# Reading an interface: a minibinder against an ArsR/SmtB family protein

The target is a metalloregulator, a transcription factor of the ArsR/SmtB family from Gammaproteobacteria, and the sequence below may be only one domain of it. Proteins of this family typically sit on DNA and let go when they bind metal ions.

Target sequence: MASHAVELLKAMANEWRLMILCQLADGEKTVSELQSILGLSQSALSQHLAVLRRERVVSARKHAQSVSYSLAGEAAPKVMHTLHEVFCEAQGGE

The site combines residues near the start of the target with a helix near its end. Leu9, Met12, Leu18, Val79, Leu83, Val86 and Phe87 offer a greasy surface. Around them lie Thr82, the positive Lys78 and the negative Glu85.

The binder is an 85-residue minibinder. Its helices 1 and 2 supply most of the interface, with smaller contributions from a loop and helix 3.

Starting design: SEREERAERAAEQLIEIIDESDNEFAVHLIDFLLGVLIKMPEGRKILDRLFDRLEEKVRDDEDARELLEKIRREYEREKAEYESQ

Computed backbone of the complex, before any changes:
């Protein structure tokens, strides 16, 4: 149903969640890596990741004693890989 | 310039995504992209191309066309504010 894809886009439309997605455009990252890069508290990062996971924008993978996240599905990776060169590199390159 | 070349490539890739999508997704996608790209001059060039392509795509879809018209009016208003700075 088209409304599921719209909810995915709404989940992506947040400044912090976009920064998370930019970091994941290059590949899987652990929660610790994301926290270190973004400077978010663990609880704030977890809340944002929960929104993204609920709408299937990202998926979680347990690896030993850590949890890693990656872009999921077809739409989010395509959009984020395209935007990464224009938007996310400006954010990440500084 | 490299920035302009990256923006042109991004526009082409986003047009491909729009072309492969149903109209409802494509209209909401451009609305999302508006929020991401509006502040950058190269982002506004990308948006201009996407709006033109999407207007062609939804020409015969009354609901999508009406929604797109509202989004484009908002875009043009915001674009004018940024370009007057």
């Amino acid at each position: 149903m088209a409304s599921h894809a719209v909810e995915l886009l709404k989940a992506m439309a947040n400044e912090w969640r976009l920064m998370i997605l930019c970091q994941l455009a290059d590949g899987e990252k652990t929660v610790s890596e994301l926290q270190s890069i973004l400077g978010l508290s663990q609880s704030a990062l977890s809340q944002h990741l929960a929104v993204l996971r609920r709408e299937r924008v990202v998926s979680a993978r347990k690896h030993a004693q850590s949890v890693s996240y990656s872009l999921a599905g077809e739409a989010a990776p395509k959009v984020m890989h395209t935007l990464h060169e224009v938007f996310c590199e400006a954010q990440g390159g500084e | 310039s490299e920035r302009e070349e990256r923006a042109e490539r991004a526009a082409e890739q986003l047009i491909e995504i729009i072309d492969e999508s149903d109209n409802e997704f494509a209209v909401h996608l451009i609305d999302f992209l508006l929020g991401v790209l509006i502040k950058m001059p190269e982002g506004r060039k990308i948006l201009d191309r996407l709006f033109d392509r999407l207007e062609e795509k939804v020409r015969d879809d009354e609901d999508a066309r009406e929604l797109l018209e509202k989004i484009r009016r908002e875009y043009e208003r915001e674009k004018a504010e940024y370009e007057s700075q």

All the structures and binding results discussed here come from computation; nothing has been measured at the bench. Each mutant below is built from the best design so far and compared with it.

## Helices 1 and 2 over the greasy surface

What happens when helix 2 of the starting design takes three substitutions, Glu24→Ala, His28→Arg and Leu33→Phe?

Predicted binding is much weaker, so the starting design remains the reference. Before the change, Glu24 packs on the target's Ala2, His28 on Val6 and Leu33 on Leu83. Afterwards the model cannot place the complex reliably, so no new contacts can be read. Arginine may bring unwelcome charge to Val6, but the three effects cannot be separated.

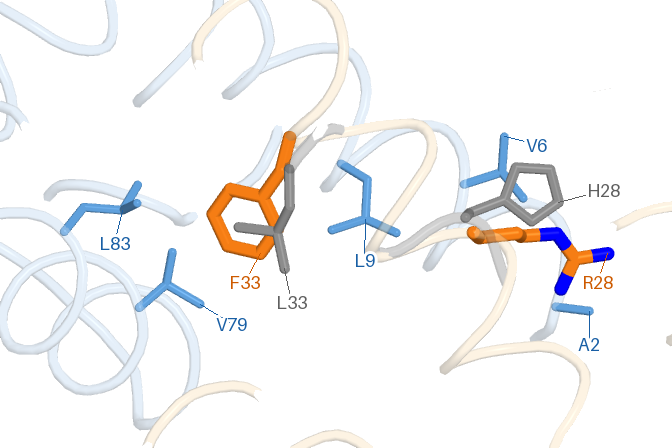
Close-up of His28→Arg and Leu33→Phe, old side chains in gray and new ones in orange, with the target's Ala2, Val6, Leu9, Val79 and Leu83 in blue. These views use one predicted model apiece and draw its polar contacts as dashes; only those that persist from model to model count as bonds in the text.

Now consider Leu14→Phe in helix 1 together with Met40→Leu in the loop. Does the pair help or hurt?

Predicted binding is stronger, and both substitutions are carried forward. Leu14 packs only on the target's Thr82, whereas Phe14 reaches Val79, Thr82 and Leu83. Leu40 keeps the contact with Phe87 that Met40 had, and the binder's Phe32 gains Leu83. The larger aromatic side chain probably covers more greasy surface, though the pair was not split.

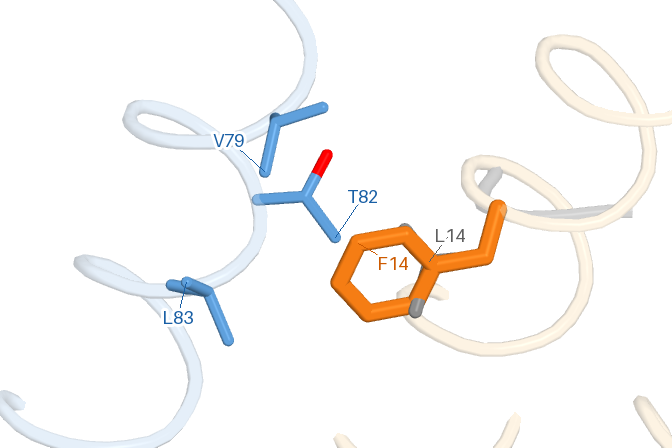
Close-up of Leu14→Phe with the target's Val79, Thr82 and Leu83.

## The centre of helix 2 and its neighbours

Can the best design so far accept Arg6→Ile in helix 1 along with Leu29→Val and Phe32→Met in helix 2?

This mutant is predicted to destabilize the complex severely, and it is set aside. Arg6 had packed on the target's Glu89 and hydrogen-bonded to its backbone; Leu29 had packed on Val79; Phe32 had covered Leu9, Met12, Ala13, Leu18 and Leu83. None of these contacts can be traced in the mutant, whose pose is uncertain. One plausible factor is that isoleucine cannot replace arginine's polar contact.

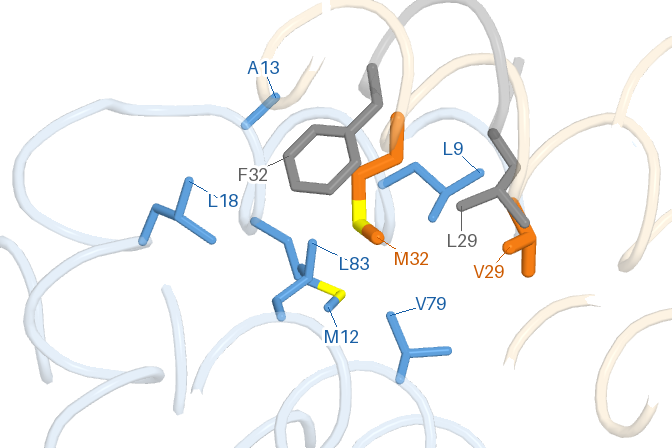
Close-up of Phe32→Met and Leu29→Val with the target's Leu9, Met12, Ala13, Leu18, Val79 and Leu83.

What if the same region receives Phe14→Trp, Leu29→Trp and Phe32→Lys?

Predicted affinity decreases sharply, leaving the best design so far unchanged. Phe14 had rested on the target's Val79, Thr82 and Leu83, Leu29 on Val79, and Phe32 on its five-residue greasy patch. The model gives no dependable arrangement for the replacements. Lysine's positive charge is a poor match for that patch, which may account for part of the loss; the two tryptophans remain untested on their own.

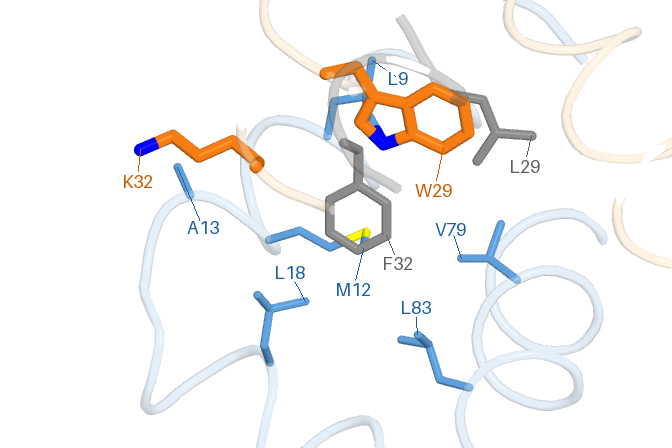
Close-up of Phe32→Lys and Leu29→Trp with the target's Leu9, Met12, Ala13, Leu18, Val79 and Leu83.

How does the interface respond to two glutamines, Leu33→Gln in helix 2 and Leu40→Gln in the loop?

Predicted binding is far weaker, and neither glutamine is kept. Leu33 had packed on the target's Leu83 and Leu40 on Phe87, but the mutant's binding pose is too uncertain to show what replaces those contacts. Both substitutions put a polar side chain against a greasy residue, a likely reason for the loss, though not one that can be assigned to either position.

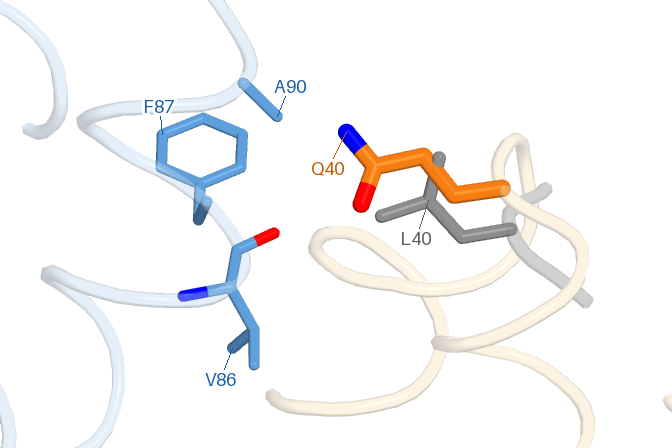
Close-up of Leu40→Gln with the target's Val86, Phe87 and Ala90.

Suppose helix 1 takes Phe14→Tyr and Glu20→Trp while helix 2 takes Phe25→Leu. Is the complex still favored?

No: the mutant is predicted to destabilize the complex strongly, and the earlier side chains stay. Phe14 had packed on the target's Val79, Thr82 and Leu83, and Phe25 on Ala5, Leu9 and Ala75. Glu20 had formed a salt bridge with Lys78. Uncharged tryptophan cannot keep that charge pairing, which may contribute, but the model finds no trustworthy pose and the three changes are entangled.

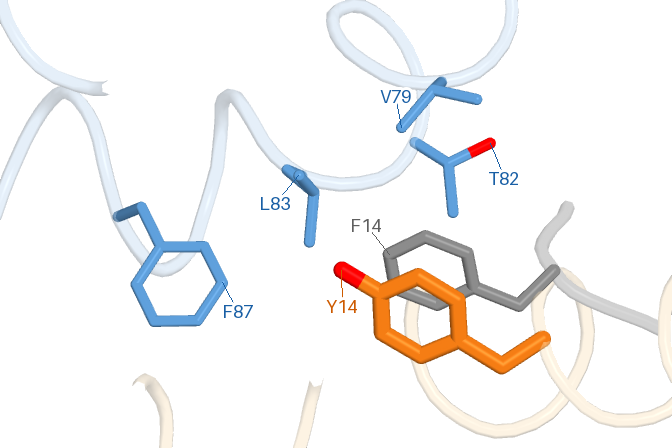
Close-up of Phe14→Tyr with the target's Val79, Thr82, Leu83 and Phe87.

## The charged edge of helix 1

Next come Arg3→Ile and Arg6→Lys near the start of helix 1, joined by Ile46→Val in helix 3. Which way does binding move?

Predicted affinity increases greatly, and all three substitutions join the best design so far. Lys6 now packs on the target's Glu85 and forms a salt bridge with Glu89, replacing Arg6's backbone hydrogen bond and packing at Glu89. Position 3 gives up a faint touch on Ala90, and position 46 a faint touch on Val86. Elsewhere, Ala10 gains Val86 and Val36 gains Leu18, while Ile17 loses Val79 and Phe32 loses Leu83. The new charge pairing may help, but the gain belongs to the set.

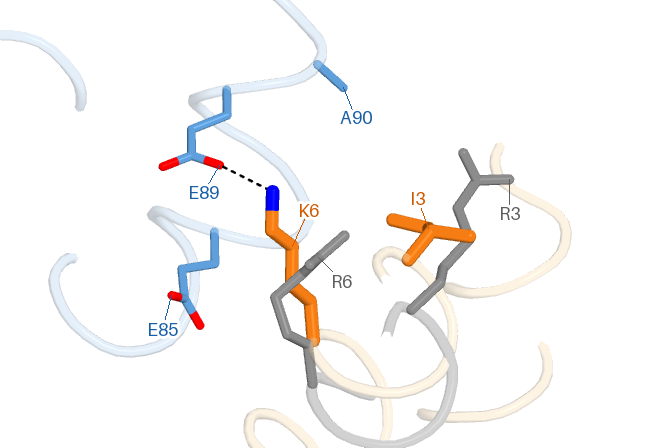
Close-up of Arg6→Lys and Arg3→Ile with the target's Glu85, Glu89 and Ala90.

Do Phe14→His in helix 1 and Phe32→Met in helix 2 suit the improved design?

They do not: predicted binding is much weaker, and the best design so far holds. Phe14 had packed on the target's Val79, Thr82 and Leu83, and Phe32 on Leu9, Met12, Ala13 and Leu18. With the pair in place, the model loses confidence in how the proteins meet. Histidine is more polar than phenylalanine and methionine lacks its ring, so either could suit this surface less well.

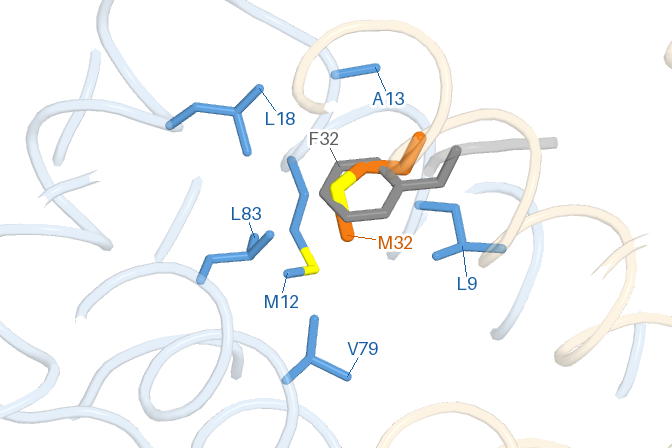
Close-up of Phe32→Met with the target's Leu9, Met12, Ala13, Leu18, Val79 and Leu83.

What is the effect of combining Lys6→Arg in helix 1 with Glu24→Asp and Phe32→Leu in helix 2?

Predicted affinity decreases by a large margin, so the mutant is dropped. Here the contacts remain readable. Arg6 keeps the salt bridge with the target's Glu89 but no longer packs on Glu85. Asp24 grazes Val6, where Glu24 had no lasting contact. Leu32 still packs on Leu9, Met12 and Ala13 but loses Leu18. Leucine's smaller, non-aromatic side chain may be part of the cause, though these modest contact changes hardly explain so large a drop.

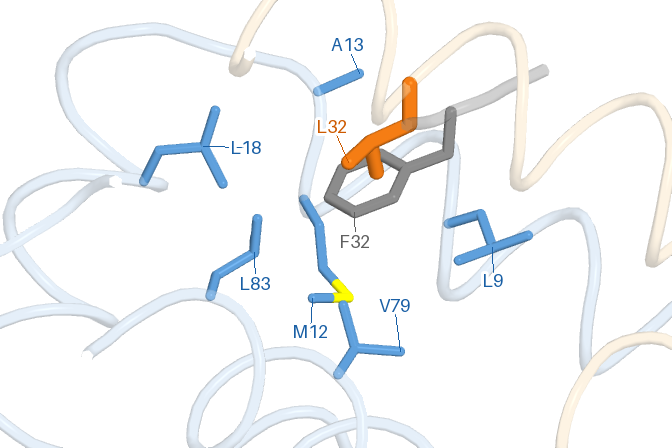
Close-up of Phe32→Leu with the target's Leu9, Met12, Ala13, Leu18, Val79 and Leu83.

Could Arg9→Lys in helix 1 and Leu37→Phe in helix 2 improve matters?

Predicted binding is weaker, though not drastically, and both original residues stay. Arg9 forms a salt bridge with the target's Glu85; Lys9 only brushes against it. Phe37 keeps Leu37's packing on Leu83 and adds Val86. Nearby, Phe32 gains Leu83 as Leu33 loses it. The lost salt bridge is the likelier cost, since lysine's positive charge alone does not preserve it here, but the substitutions were made together.

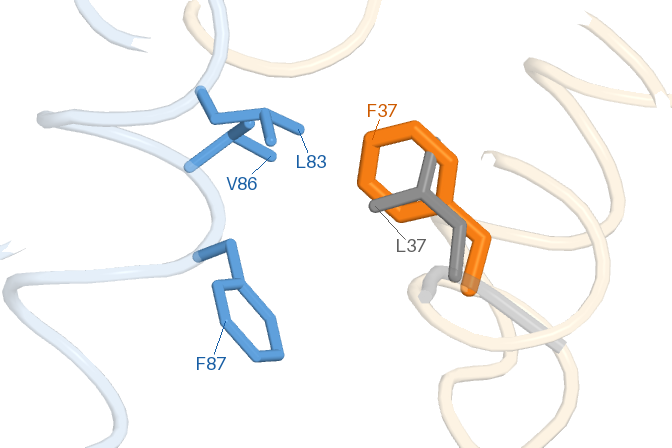
Close-up of Leu37→Phe with the target's Leu83, Val86 and Phe87.

## The start of helix 2, and back to helix 1

What do two conservative changes at the start of helix 2, Glu24→Asp and Phe25→Tyr, do to the complex?

Predicted affinity is essentially unchanged, and the best design so far is retained. Asp24 lightly touches the target's Ser3 and Val6, where Glu24 makes no steady contact. Phe25 packs on Ala5 and Ala75; Tyr25 keeps Ala5 and exchanges Ala75 for Leu9. Tyrosine retains the aromatic ring, which may be why the position tolerates it.

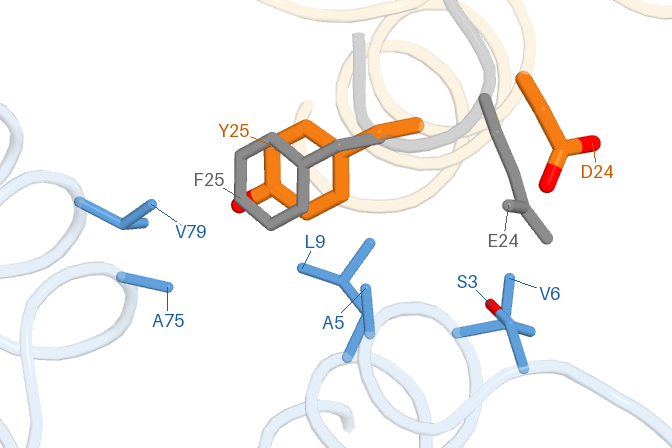
Close-up of Phe25→Tyr and Glu24→Asp with the target's Ser3, Ala5, Val6, Leu9, Ala75 and Val79.

And if Lys6→Asn in helix 1 is paired with Phe25→Leu and Phe32→Val in helix 2?

The mutant is predicted to destabilize the complex heavily, and nothing is carried over. Lys6 had packed on the target's Glu85 and paired with Glu89, Phe25 had packed on Ala5 and Ala75, and Phe32 on Leu9, Met12, Ala13 and Leu18. The model offers no reliable replacement contacts. Losing a positive charge and two aromatic rings plausibly hurts, in proportions that cannot be told apart.

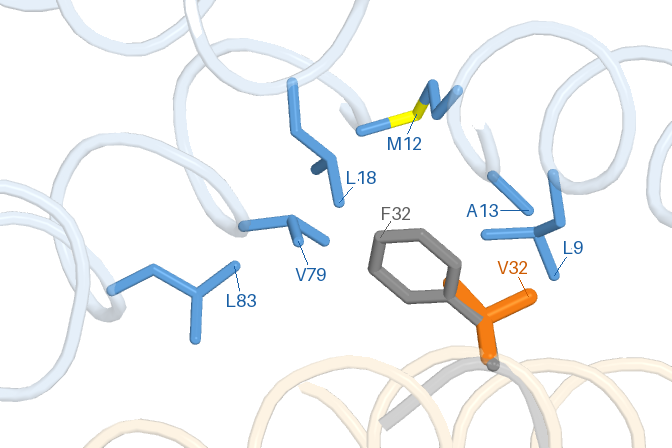
Close-up of Phe32→Val, the variant laid onto the earlier design's pose, with the target's Leu9, Met12, Ala13, Leu18, Val79 and Leu83.

How does the design fare with Lys6→Arg and Gln13→Arg in helix 1 and Val58→Ile in helix 3?

Predicted binding is much weaker, so all three are left out. Arg6 packs on the target's Val86, giving up both the packing on Glu85 and the salt bridge with Glu89. Arg13 still packs on Thr82 and exchanges Gln13's hydrogen bond there for a salt bridge with Glu85. Position 58 has no steady contact either way, while Leu37 gains Phe87. The lost pairing at Glu89 may matter, but the cause is not isolated.

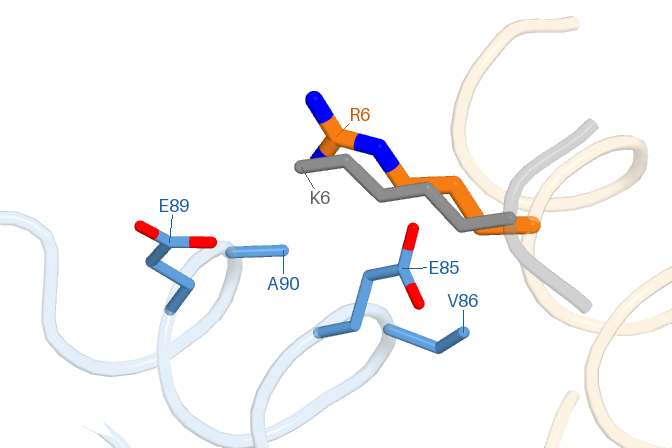
Close-up of Lys6→Arg with the target's Glu85, Val86, Glu89 and Ala90.

Can helix 2 carry two tyrosines, Phe25→Tyr and Phe32→Tyr?

Predicted affinity decreases greatly, and both phenylalanines remain. Phe25 had packed on the target's Ala5 and Ala75, and Phe32 on Leu9, Met12, Ala13 and Leu18; the mutant's own contacts are unclear. Tyr25 is tolerated alongside Asp24, so suspicion falls on Tyr32, whose added polar group may be unwelcome among greasy residues. An effect of the pair remains possible.

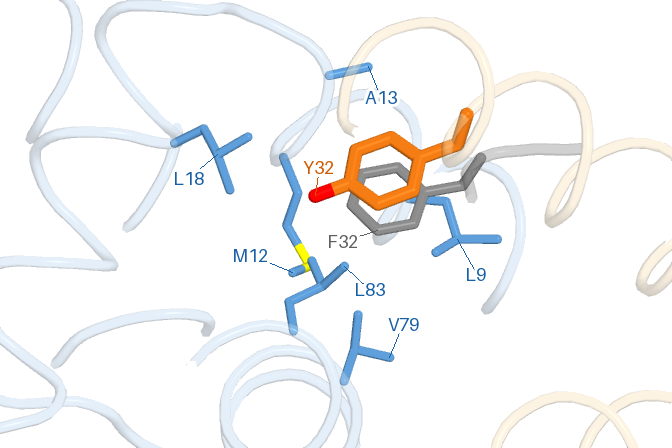
Close-up of Phe32→Tyr with the target's Leu9, Met12, Ala13, Leu18, Val79 and Leu83.

What follows from trimming helix 2 with Glu24→Ala and Leu29→Val?

Predicted binding is far weaker, and the mutant is rejected. Glu24 had no steady target contact, while Leu29 had packed on the target's Val79. The model no longer settles on a convincing pose. Valine is smaller than leucine and may cover Val79 less fully, but the contribution of Ala24 is unresolved.

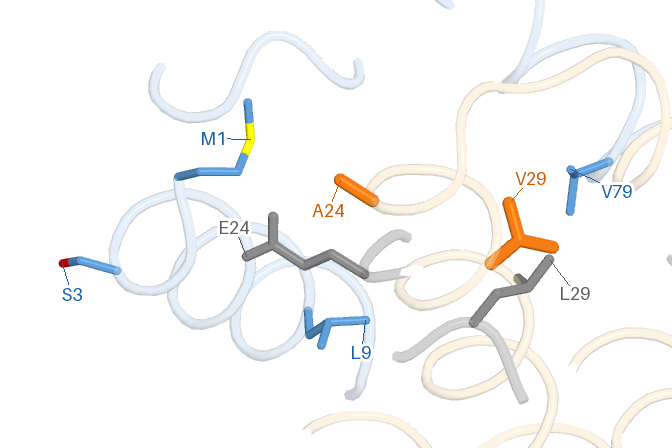
Close-up of Leu29→Val and Glu24→Ala with the target's Met1, Ser3, Leu9 and Val79.

Does anything change with Ile38→Val in helix 2 and Glu74→Gln in helix 4?

Predicted binding stays about level, and the best design so far is kept as it is. Neither position has a steady target contact before or after. Phe32 gains the target's Leu83, yet this brings no clear benefit. The simplest inference is that both substitutions lie outside the working interface.

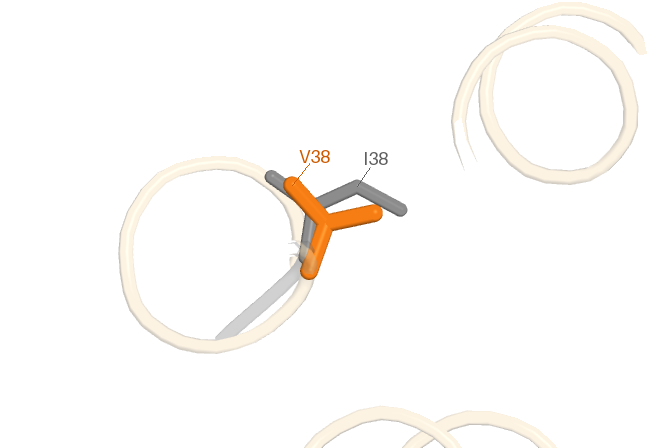
Close-up of Ile38→Val, with no target residue close enough to be drawn.

## From helix 3 back to the core

Gln13→Arg returns in helix 1, this time with Val46→Ile in helix 3. What does this pair do?

It is predicted to stabilize the complex, and both substitutions are carried forward. Arg13 keeps the packing on the target's Thr82 but loses Gln13's hydrogen bond. Ile46 packs on Val86, where Val46 had no steady contact. Isoleucine's larger greasy side chain is a reasonable explanation, although Arg13 may also contribute.

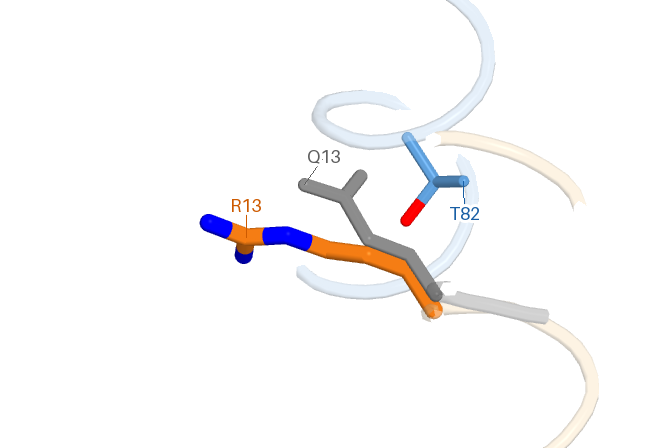
Close-up of Gln13→Arg with the target's Thr82.

Will the complex accept Phe14→Tyr and Glu20→Leu in helix 1 with Leu40→Phe in the loop?

Predicted affinity decreases markedly, and the best design so far stands. Phe14 had packed on the target's Val79, Thr82 and Leu83, Glu20 had paired with Lys78, and Leu40 had lightly touched Val86 and Phe87. The resulting pose is too doubtful to interpret. Leucine cannot form Glu20's salt bridge, which may explain some of the loss.

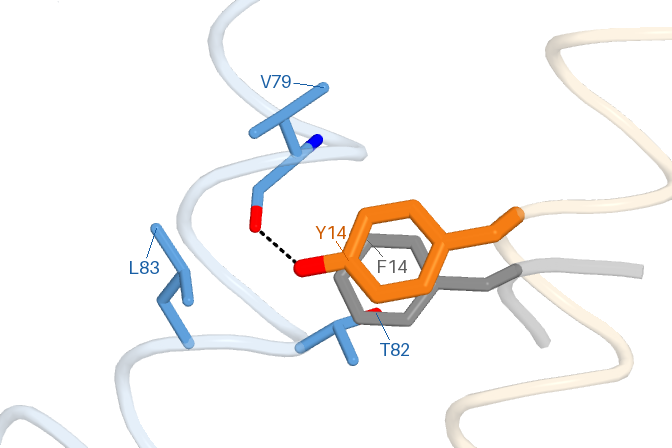
Close-up of Phe14→Tyr with the target's Val79, Thr82 and Leu83.

Finally, what becomes of helix 2 with Phe32→Met, Leu33→Gln and Val36→Arg?

The mutant is predicted to destabilize the complex badly, so none of it is adopted. Phe32 had packed on the target's Leu9, Met12, Ala13 and Leu18, Leu33 on Leu83, and Val36 on Leu18, Leu83 and Phe87. No believable new interface emerges. Placing polar glutamine and charged arginine against greasy residues probably contributes, but the shares are unknown.

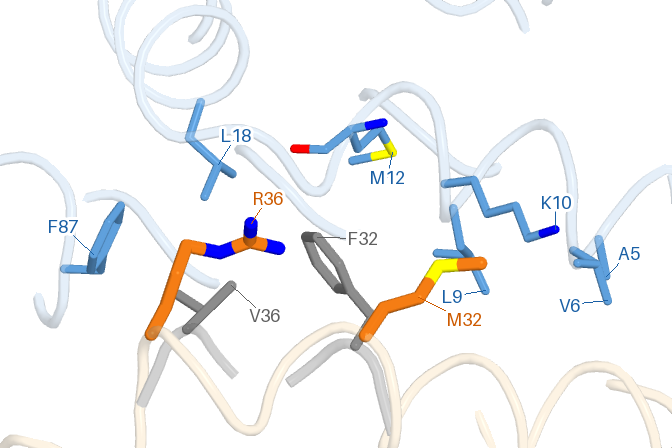
Close-up of Phe32→Met and Val36→Arg, the variant laid onto the earlier design's pose, with the target's Ala5, Val6, Leu9, Lys10, Met12, Leu18 and Phe87.

## The whole interface

The overall best is the mutant that brought in Arg13 and Ile46. Relative to the starting design it carries Arg3→Ile, Arg6→Lys, Gln13→Arg, Leu14→Phe and Met40→Leu; position 46 is isoleucine again. Its predicted binding is far stronger than the start's.

Final design: SEIEEKAERAAERFIEIIDESDNEFAVHLIDFLLGVLIKLPEGRKILDRLFDRLEEKVRDDEDARELLEKIRREYEREKAEYESQ

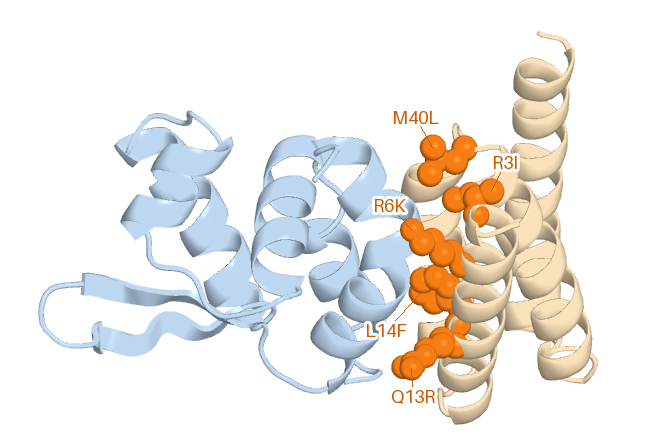
The whole final complex, with the target in pale blue, the binder in pale orange and the side chains that differ from the start as orange spheres.

## What this target wants from a binder

The predictions favor a greasy centre with charge pairing at its edge. Phe32 is the clearest anchor, over the target's Leu9, Met12, Ala13 and Leu18: methionine, leucine, valine, tyrosine and lysine all appear only in much weaker mutants, though always with other substitutions. Phe14 serves Val79, Thr82 and Leu83, and its tyrosine, tryptophan and histidine versions fare poorly, again in company. Position 25 seems to want an aromatic ring, with tyrosine tolerated in one pairing.

Leu29, Leu33 and Val36 call for greasy side chains of suitable size; the polar or charged versions tried at 33 and 36 fall in weak mutants, as do valine and tryptophan at 29 and phenylalanine at 33. Leucine serves at position 40, and isoleucine at 46 is favored over valine only tentatively.

Along the edge, the predictions favor Lys6 facing Glu85 and Glu89, Arg9 facing Glu85, and Glu20 facing Lys78. Arg13 is acceptable in the final setting, despite its earlier appearance in a weak mutant. What to avoid is charge or polarity against the greasy centre, and loss of the charged partners at its rim. Because most substitutions were tried in groups, these are leanings to test one at a time.